# Designing an antibody Fv against an AsnC/Lrp ligand-binding domain

The target was an AsnC/Lrp transcription regulator ligand-binding domain protein from the Streptomyces violaceusniger group.

Target sequence: MIHAVVLISVRDESAIGAVARRVETSVHVNYVQAVRGSYNVMALVNVASHAELAFLTGIECERTEGVKDIVTHIVSCSLEGCACEPELGWLFRD

Starting design: VH: EVQLVESGGGLVQPGGSLRLSCAASGYNINYFKINWVRQAPGKGLEWVGDIFIFFGFTNYNQNFKDRFTISRDKSKNTAYLQMNSLRAEDTAVYYCARMYRNKNGRRLAMYWGQGTLVTVSS VL: DIQMTQSPSSLSASVGDRVTITCRASESVGDDLFVTLNWFQQKPGKAPKLLIYSASKLKSGVPSRFSGSGSGTDFTLTISSLQPEDFATYYCHQDWSIDEAFGQGTKVEIK

This is the structural model for those sequences.
């Protein structure tokens, strides 16, 4: 399993809510938050492979209406935070 | 079980500063947004701001953005609200809350702390 | 940012009454597919409790006498048969925009 954070910028700030909710529909996306700054939407994703990550970012996210740009940061499973919280166990089904 | 505990409230003079803490137990808050919400005596709820713990991304209610700072310590499972240049109208109970939406918006898990009272008075 | 206005500011009702509270947003808090409008209940000295999310979805453990409806800018919370434990203050809340917002609250009092 690969955990990543996908940072998304939008063309128009009025689209943040819509972009966030559409990105959230992906089966690979576990959490989405609107943020302020150079990026506007942050998505926590969980994929089985780098190929799935490329599909998520290149097809599902970049082709969402209103998306301007995407940056991806892979989260290492060596972080102590890789353990899921009890309430998130069903979000990270293994 | 999941608990959020606010601390650090108290009596402070106008112009003073105070740092509130929101400590979480029973879960790791690194993958969640933590919100600060306040309520002045006899008044409604007012959103102050939030933080996504893992990367430290913050959003602020514009009324507070120049006086309040939200931060975190991932190793302590704790979020902070630093309040500067305090005024009498900042007197309120301050809550921290975890608000998130699962996939497809099917469930919103909401956990609130008990609140901590901040009194700004001469 | 999006302002949320509740109506009425307060009301008096008897046990068994049907209660309706409205919330109006200054801008849409959703689109054709999604809405992020929530309802909270707060009793004196207690933290708020989530009742309804996504305008109409009942949080687990909340009694079915609570219901929510609406879209766009206009939303309604309904209590079909008011119970003694329902005397509280109710808030609408939006998290569609970056700057979240609560309504000013509606206090439901015993007549």
């Amino acid at each position: 399993m690969i955990h990543a954070v996908v940072l998304i910028s939008v063309r128009d700030e009025s689209a943040i809510g819509a972009v966030a909710r559409r990105v959230e529909t992906s089966v690979h996306v576990n959490y989405v938050q609107a943020v302020r700054g150079s990026y506007n939407v942050m998505a926590l994703v969980n994929v089985a492979s780098h190929a799935e990550l490329a599909f998520l970012t290149g097809i599902e996210c970049e082709r969402t209406e209103g998306v301007k740009d995407i940056v991806t940061h892979i989260v290492s499973c060596s972080l102590e935070g890789c353990a899921c919280e009890p309430e998130l166990g069903w979000l990270f089904r293994d | 079980e999941v608990q959020l505990v606010e601390s650090g409230g108290g009596l402070v003079q106008p112009g003073g500063s105070l740092r509130l803490s929101c400590a979480a137990s029973g879960y790791n808050i690194n993958y969640f947004k933590i919100n600060w919400v306040r309520q002045a005596p006899g008044k409604g709820l007012e959103w102050v701001g939030d933080i996504f713990i893992f990367f430290g991304f913050t959003n602020y209610n514009q009324n507070f953005k120049d006086r309040f700072t939200i931060s975190r310590d991932k190793s302590k499972n704790t979020a902070y609200l630093q309040m500067n240049s305090l005024r009498a109208e900042d007197t309120a109970v301050y809550y921290c809350a975890r608000m998130y939406r699962n996939k497809n918006g099917r469930r919103l898990a909401m956990y609130w702390g008990q609140g901590t009272l901040v009194t700004v008075s001469s | 940012d999006i302002q949320m206005t509740q109506s009425p500011s307060s009301l008096s009702a008897s046990v068994g009454d049907r209660v309706t509270i409205t919330c109006r947003a200054s801008e849409s808090v959703g689109d054709d597919l999604f809405v992020t409008l929530n309802w909270f209940q707060q009793k004196p000295g207690k933290a708020p409790k989530l009742l309804i999310y996504s305008a109409s979805k009942l949080k687990s453990g909340v009694p079915s006498r609570f219901s929510g409806s609406g879209s766009g800018t206009d939303f309604t919370l309904t209590i079909s048969s008011l119970q003694p434990e329902d005397f509280a203050t109710y808030y609408c809340h939006q998290d569609w925009s970056i700057d979240e917002a609560f309504g000013q609250g509606t206090k439901v009092e015993i007549k």

All structures and outcomes here were computational predictions, not laboratory measurements.

## Around the target's sheet and helix

Step 1 mutated H:tyrosine 31 to arginine (H: and L: mark the heavy and light chains, each numbered sequentially; unprefixed residues are the target's). The tyrosine, in CDR-H1, had rested on Leu44. Under this mutation, predicted binding was essentially unaffected. In a shifted pose, the arginine still reached Leu44 and formed a salt bridge with Asp94, while H:Asn59 lost a hydrogen bond to the Ala34 backbone. Gains and losses may have cancelled, and the starting sequence remained the working design.

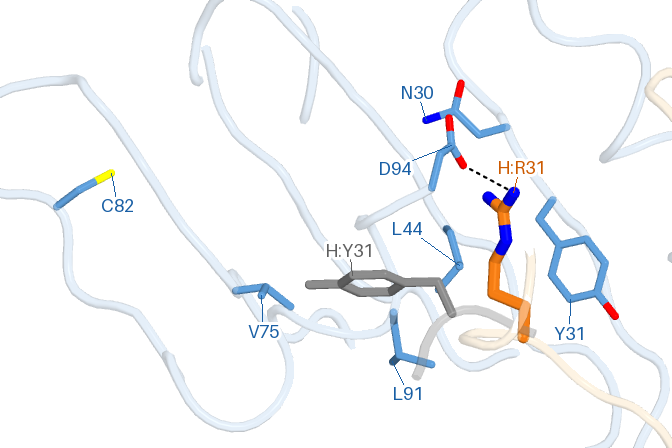
H:tyrosine 31 to arginine near Tyr31, Leu44 and Asp94, with the old side chain gray, the new one orange and target residues blue. In every panel, a dashed line is a polar contact in that particular model; a bond that most other predictions lack is treated as absent in the text.

Step 2 combined H:phenylalanine 54 to leucine, H:methionine 99 to tyrosine and L:aspartate 31 to phenylalanine. H:Phe54 had touched Leu79, H:Met99 had no steady contact, and L:Asp31 had paired with Arg22. Together, the changes sharply decreased predicted affinity and were discarded. No reliable pose emerged. Removing the charge partner of Arg22 was one plausible cause, though it was not isolated.

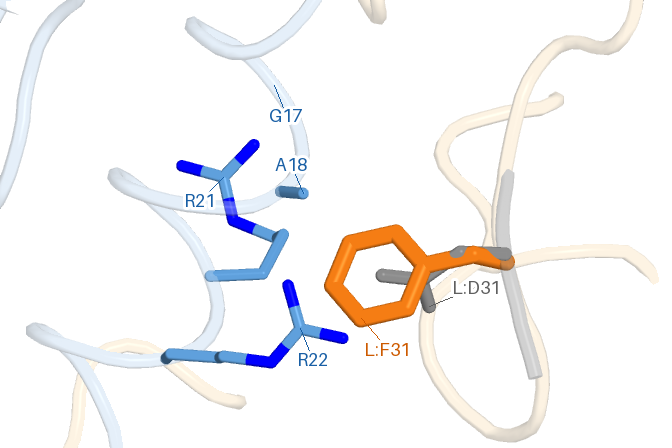
L:aspartate 31 to phenylalanine, laid onto the earlier pose near Arg21 and Arg22.

Step 3 mutated L:serine 97 to glycine in CDR-L3, where the serine had no lasting contact. The mutation appeared beneficial to predicted binding and entered the working design. The glycine only grazed Gly17 and Ala34, so contacts explained little. Its small size and backbone freedom may have helped the loop settle.

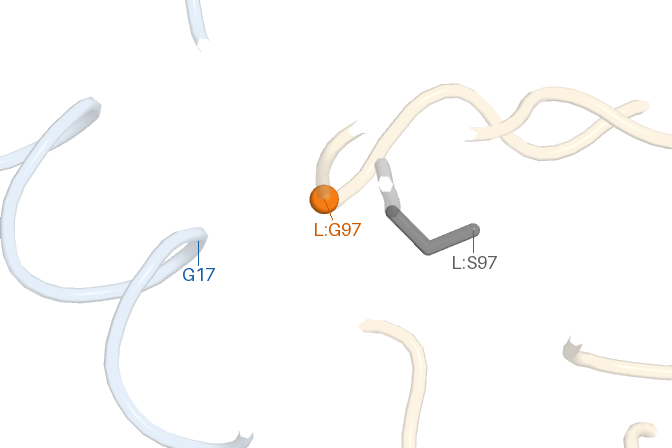
L:serine 97 to glycine beside Gly17.

Step 4 joined L:leucine 33 to tyrosine, L:phenylalanine 34 to glutamine and L:isoleucine 98 to methionine. L:Leu33 had brushed Arg22, L:Phe34 had lain across helix residues Arg21, Arg22 and Thr25, and L:Ile98 had nestled against Ile16, Ala34, Val35 and Arg36. Under these mutations, predicted binding was far worse, and none was kept. The complex could not be modelled with confidence, perhaps because both nonpolar anchors had changed at once.

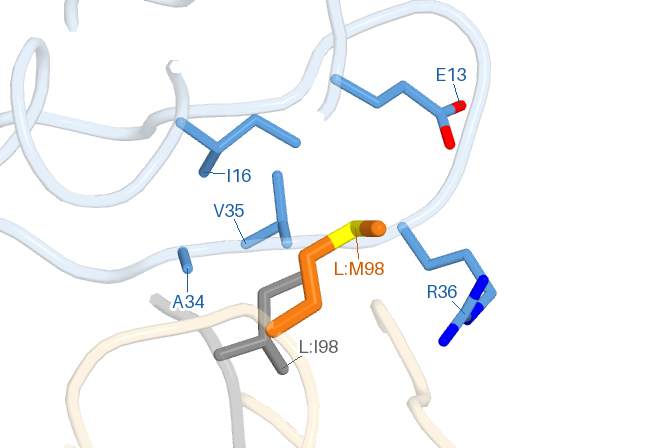
L:isoleucine 98 to methionine near Ile16, Ala34, Val35 and Arg36.

## CDR-H1 and CDR-H2 on the sheet

Step 5 paired H:isoleucine 29 to serine with H:phenylalanine 52 to asparagine. The isoleucine had no steady contact, while the ring had pressed on Tyr31, Met42 and Leu44. The pair increased predicted affinity and joined the working design. H:Ser29 stayed clear of the target, but H:Asn52 hydrogen-bonded to Gln33. H:Phe55 now reached Met42, H:Phe32 met Tyr31 and L:Thr36 met Arg21. A smaller polar residue may have suited Gln33 and made room for neighbouring rings, although neither mutation was tested alone.

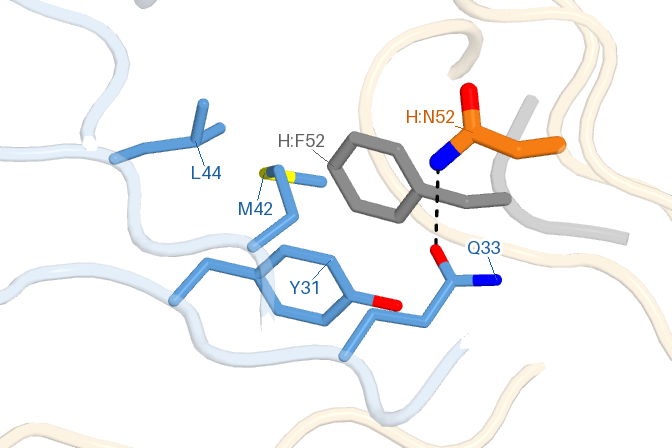
H:phenylalanine 52 to asparagine among Tyr31, Gln33, Met42 and Leu44.

Step 6 mutated H:tyrosine 31 to phenylalanine, H:phenylalanine 32 to leucine and H:lysine 33 to tyrosine. H:Tyr31 had by then been touching Leu79 and hydrogen-bonding to the Cys82 backbone. H:Phe32 had leaned on Tyr31, and H:Lys33 had touched Gln33 while its backbone bonded to Tyr31. The trio appeared severely detrimental to predicted binding and was dropped. The pose moved: H:Phe31 found Leu44, Glu87 and Leu88, H:Leu32 disengaged, and H:Tyr33 kept only Gln33. The loop's lost hydrogen bonds probably mattered, as did H:Phe55 and H:Phe57 leaving Leu88 and Phe92.

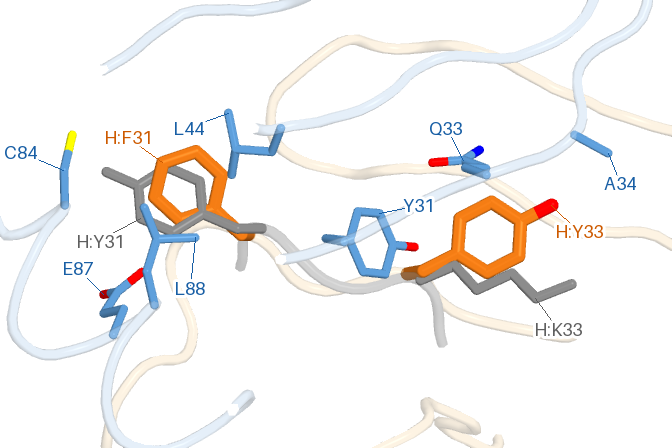
H:tyrosine 31 to phenylalanine and H:lysine 33 to tyrosine near Tyr31, Gln33, Leu44 and Leu88.

Step 7 returned to H:tyrosine 31 to arginine, now replacing a residue that engaged Leu79 and Cys82. Under this mutation, predicted binding was worse, so the tyrosine stayed. The arginine turned to Asn30 and Tyr31 in a shifted pose, and H:Phe32 and H:Lys33 lost their hold on Tyr31 and Gln33. A swap that was neutral in step 1 had become costly, probably because it now disturbed a differently seated loop.

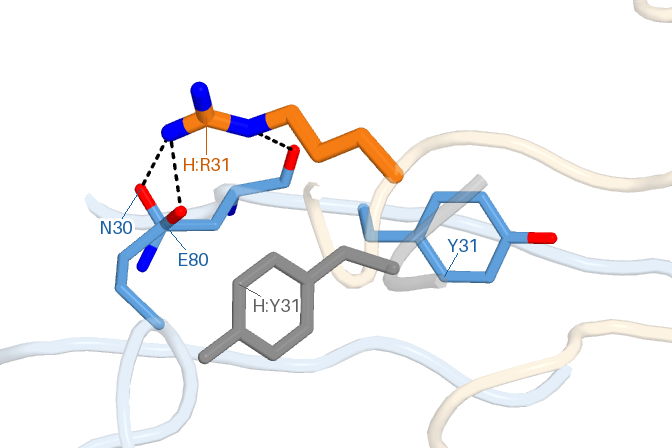
H:tyrosine 31 to arginine near Asn30, Tyr31 and Glu80, with the old binder laid onto the new pose.

Step 8 combined H:phenylalanine 32 to valine with H:phenylalanine 57 to leucine. The first ring had contacted Tyr31, and the second Val35, Met42 and Phe92. The changes decreased predicted affinity and were set aside. The valine scarcely reached Tyr31, the leucine gained Gln33 but lost Met42, and H:Lys33 let go of the target. The smaller side chains probably covered these surfaces less well.

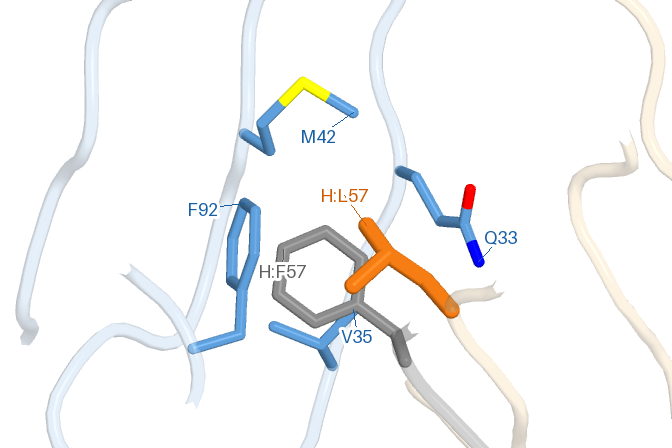
H:phenylalanine 57 to leucine beside Gln33, Val35, Met42 and Phe92.

Step 9 mutated H:tyrosine 31 to glutamine, at the Leu79 and Cys82 contact, and H:phenylalanine 55 to leucine, where the ring had spanned Val5, Met42, Leu44 and Leu88. The pair appeared detrimental to predicted binding and was not retained. The pose shifted, the glutamine found no steady partner, and the leucine held only Met42. Poorer coverage of this hydrophobic patch was a likely contributor.

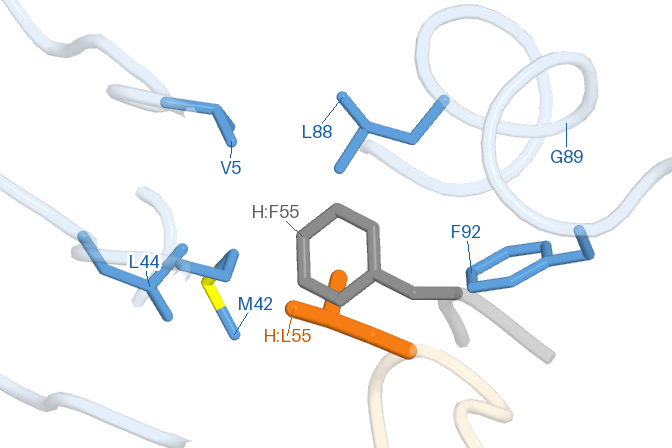
H:phenylalanine 55 to leucine near Val5, Met42, Leu44 and Leu88.

Step 10 paired H:tyrosine 31 to phenylalanine, again at Leu79 and Cys82, with H:methionine 99 to glutamate, at a CDR-H3 position lacking steady contact. Under these mutations, predicted binding was about the same, and the working design stood. H:Phe31 lost the Cys82 bond and only skimmed Tyr31, while H:Glu99 hydrogen-bonded to Tyr31. Either the bonds offset each other or the original was dispensable.

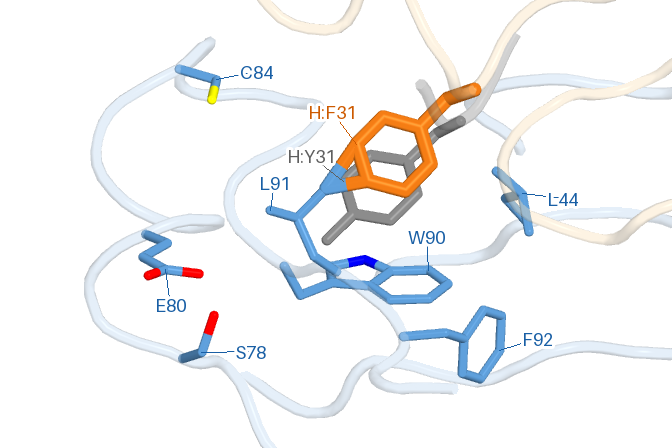
H:tyrosine 31 to phenylalanine near Leu44, Glu80 and Cys84.

Step 11 mutated H:asparagine 28 to threonine and H:tyrosine 31 to proline. The old residues had lain along the target loop bearing Glu80, Leu79 and Cys82. The changes lowered predicted affinity and were abandoned. The threonine had no stable contact, the proline touched only Leu44, and H:Phe32 and H:Lys33 released Tyr31. Proline's restricted backbone may have reshaped CDR-H1.

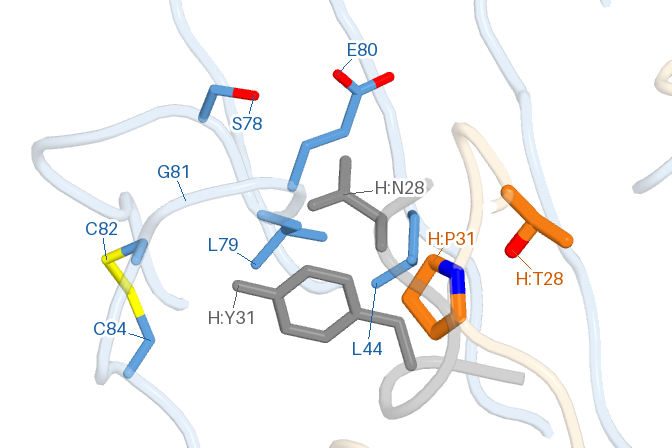
H:tyrosine 31 to proline and H:asparagine 28 to threonine near Leu44, Leu79, Glu80 and Cys82.

Step 12 combined H:phenylalanine 32 to tryptophan with H:lysine 33 to tyrosine, replacing residues that had engaged Tyr31 and Gln33. The pair appeared strongly detrimental to predicted binding and was left out. The tryptophan hardly touched Tyr31, and H:Tyr33 kept Gln33 but lacked the backbone bond to Tyr31. H:Tyr33 had also featured in step 6, suggesting that a ring fitted poorly here, though it was never tried alone.

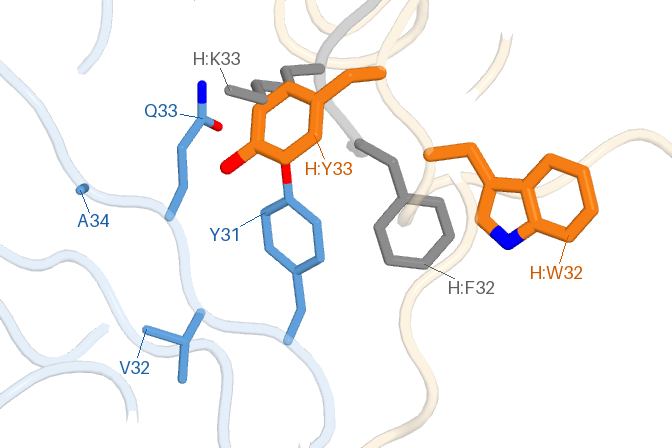
H:lysine 33 to tyrosine and H:phenylalanine 32 to tryptophan beside Tyr31 and Gln33.

Step 13 mutated only H:phenylalanine 57 to threonine, removing the ring that touched Val35, Met42 and Phe92. Under this mutation, predicted binding was worse, and the phenylalanine remained. The threonine hydrogen-bonded to Gln33 but, like the leucine in step 8, lost Met42. Nonpolar reach seemed more valuable here than an added hydrogen bond.

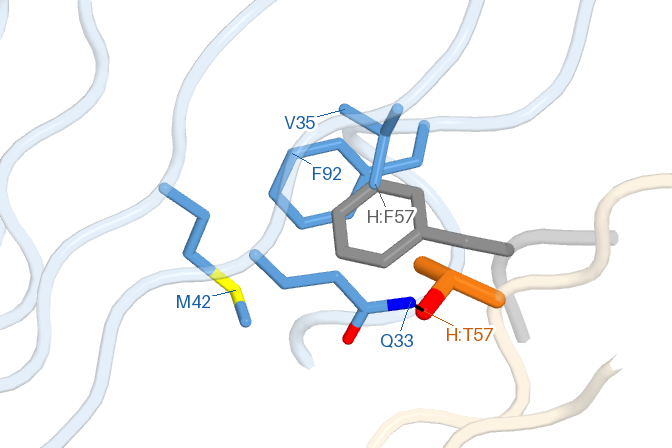
H:phenylalanine 57 to threonine beside Gln33, Val35, Met42 and Phe92.

## CDR-H3 and the loops facing the helix

Step 14 mutated H:tyrosine 100 to phenylalanine, H:asparagine 104 to aspartate and H:methionine 110 to asparagine. Only H:Asn104 had made contact, faintly, with Glu24 through Val27. The changes did not appreciably alter predicted affinity and were not adopted. H:Phe100 brushed Tyr31 and the others had no steady contact, so these positions probably contributed little.

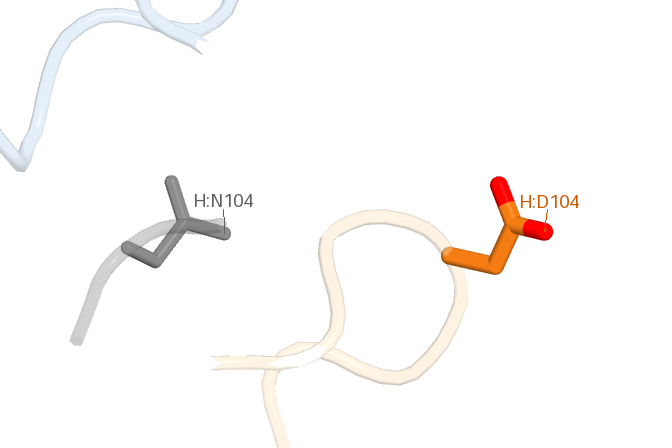
H:asparagine 104 to aspartate, with the old binder laid onto the new pose and no target residue close enough to draw.

Step 15 mutated L:leucine 33 to threonine, where the leucine had grazed Arg22. The mutation appeared inconsequential for predicted binding, and the working design was unchanged. The threonine touched Arg22 just as lightly, as expected at the rim of an interface.

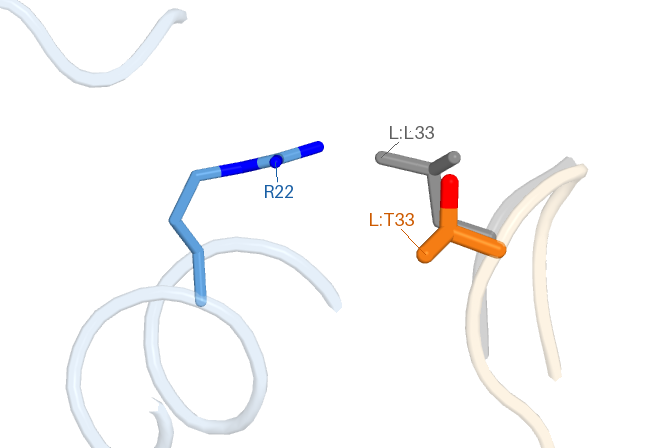
L:leucine 33 to threonine beside Arg22.

Step 16 combined H:phenylalanine 32 to tyrosine, L:threonine 36 to aspartate and L:isoleucine 98 to leucine. The old residues had contacted, respectively, Tyr31, Arg21 and the patch of Ile16 and Ala34 through Arg36. Under these mutations, predicted binding was better, and the working design took up all three. H:Tyr32 and L:Leu98 preserved their predecessors' contacts, while L:Asp36 added a salt bridge to Arg21. That charge pairing was the most evident explanation, but it was not isolated.

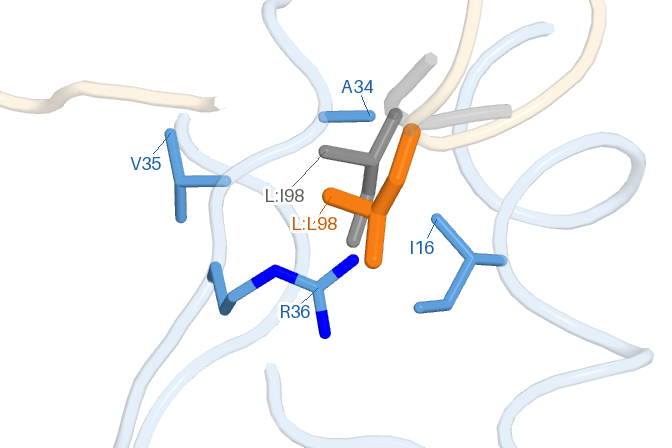
L:isoleucine 98 to leucine against Ile16, Ala34, Val35 and Arg36.

## The interface as a whole

The best design carried the mutations from steps 3, 5 and 16. It was predicted to bind far better than the start, with moderate confidence in the modelled interface.

Final design: VH: EVQLVESGGGLVQPGGSLRLSCAASGYNSNYYKINWVRQAPGKGLEWVGDINIFFGFTNYNQNFKDRFTISRDKSKNTAYLQMNSLRAEDTAVYYCARMYRNKNGRRLAMYWGQGTLVTVSS VL: DIQMTQSPSSLSASVGDRVTITCRASESVGDDLFVDLNWFQQKPGKAPKLLIYSASKLKSGVPSRFSGSGSGTDFTLTISSLQPEDFATYYCHQDWGLDEAFGQGTKVEIK

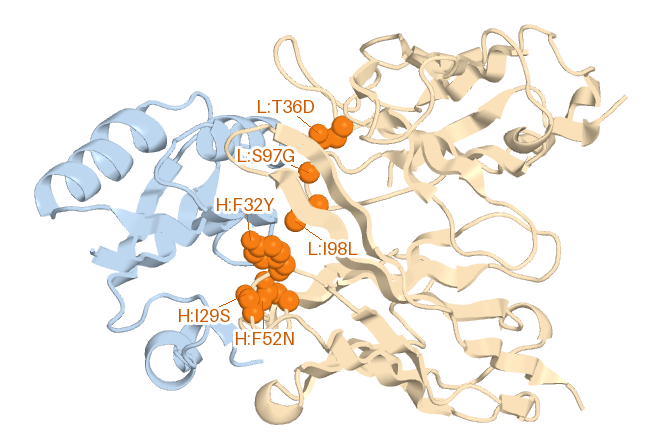
The final complex, with the target pale blue, the binder pale orange and side chains differing from the start as orange spheres.

On the sheet side, the predictions favored aromatic coverage: H:Phe55 over Val5, Met42, Leu44 and Leu88, and H:Phe57 over Val35, Met42 and Phe92. Beside them, the best design presented polar H:Asn52 and slender H:Lys33 to Gln33, a phenylalanine-sized ring at H:32 to Tyr31, and H:Tyr31 to Leu79 and Cys82.

On the helix side, they favored acidic partners for the target's arginines: L:Asp36 for Arg21, L:Asp31 for Arg22 and, in the nearby loop, L:Asp99 for Arg36. Around these, L:Phe34 and L:Trp96 covered the helix, a branched aliphatic residue at L:98 sat by Ile16 and Val35, and glycine suited L:97.

The predictions argued against shrinking H:Phe57 and against arginine at H:31 once the loop engaged Cys82. With less certainty, since these mutations came in groups, they also disfavored a ring at H:33, proline at H:31, and giving up H:Phe55, L:Phe34 or L:Asp31.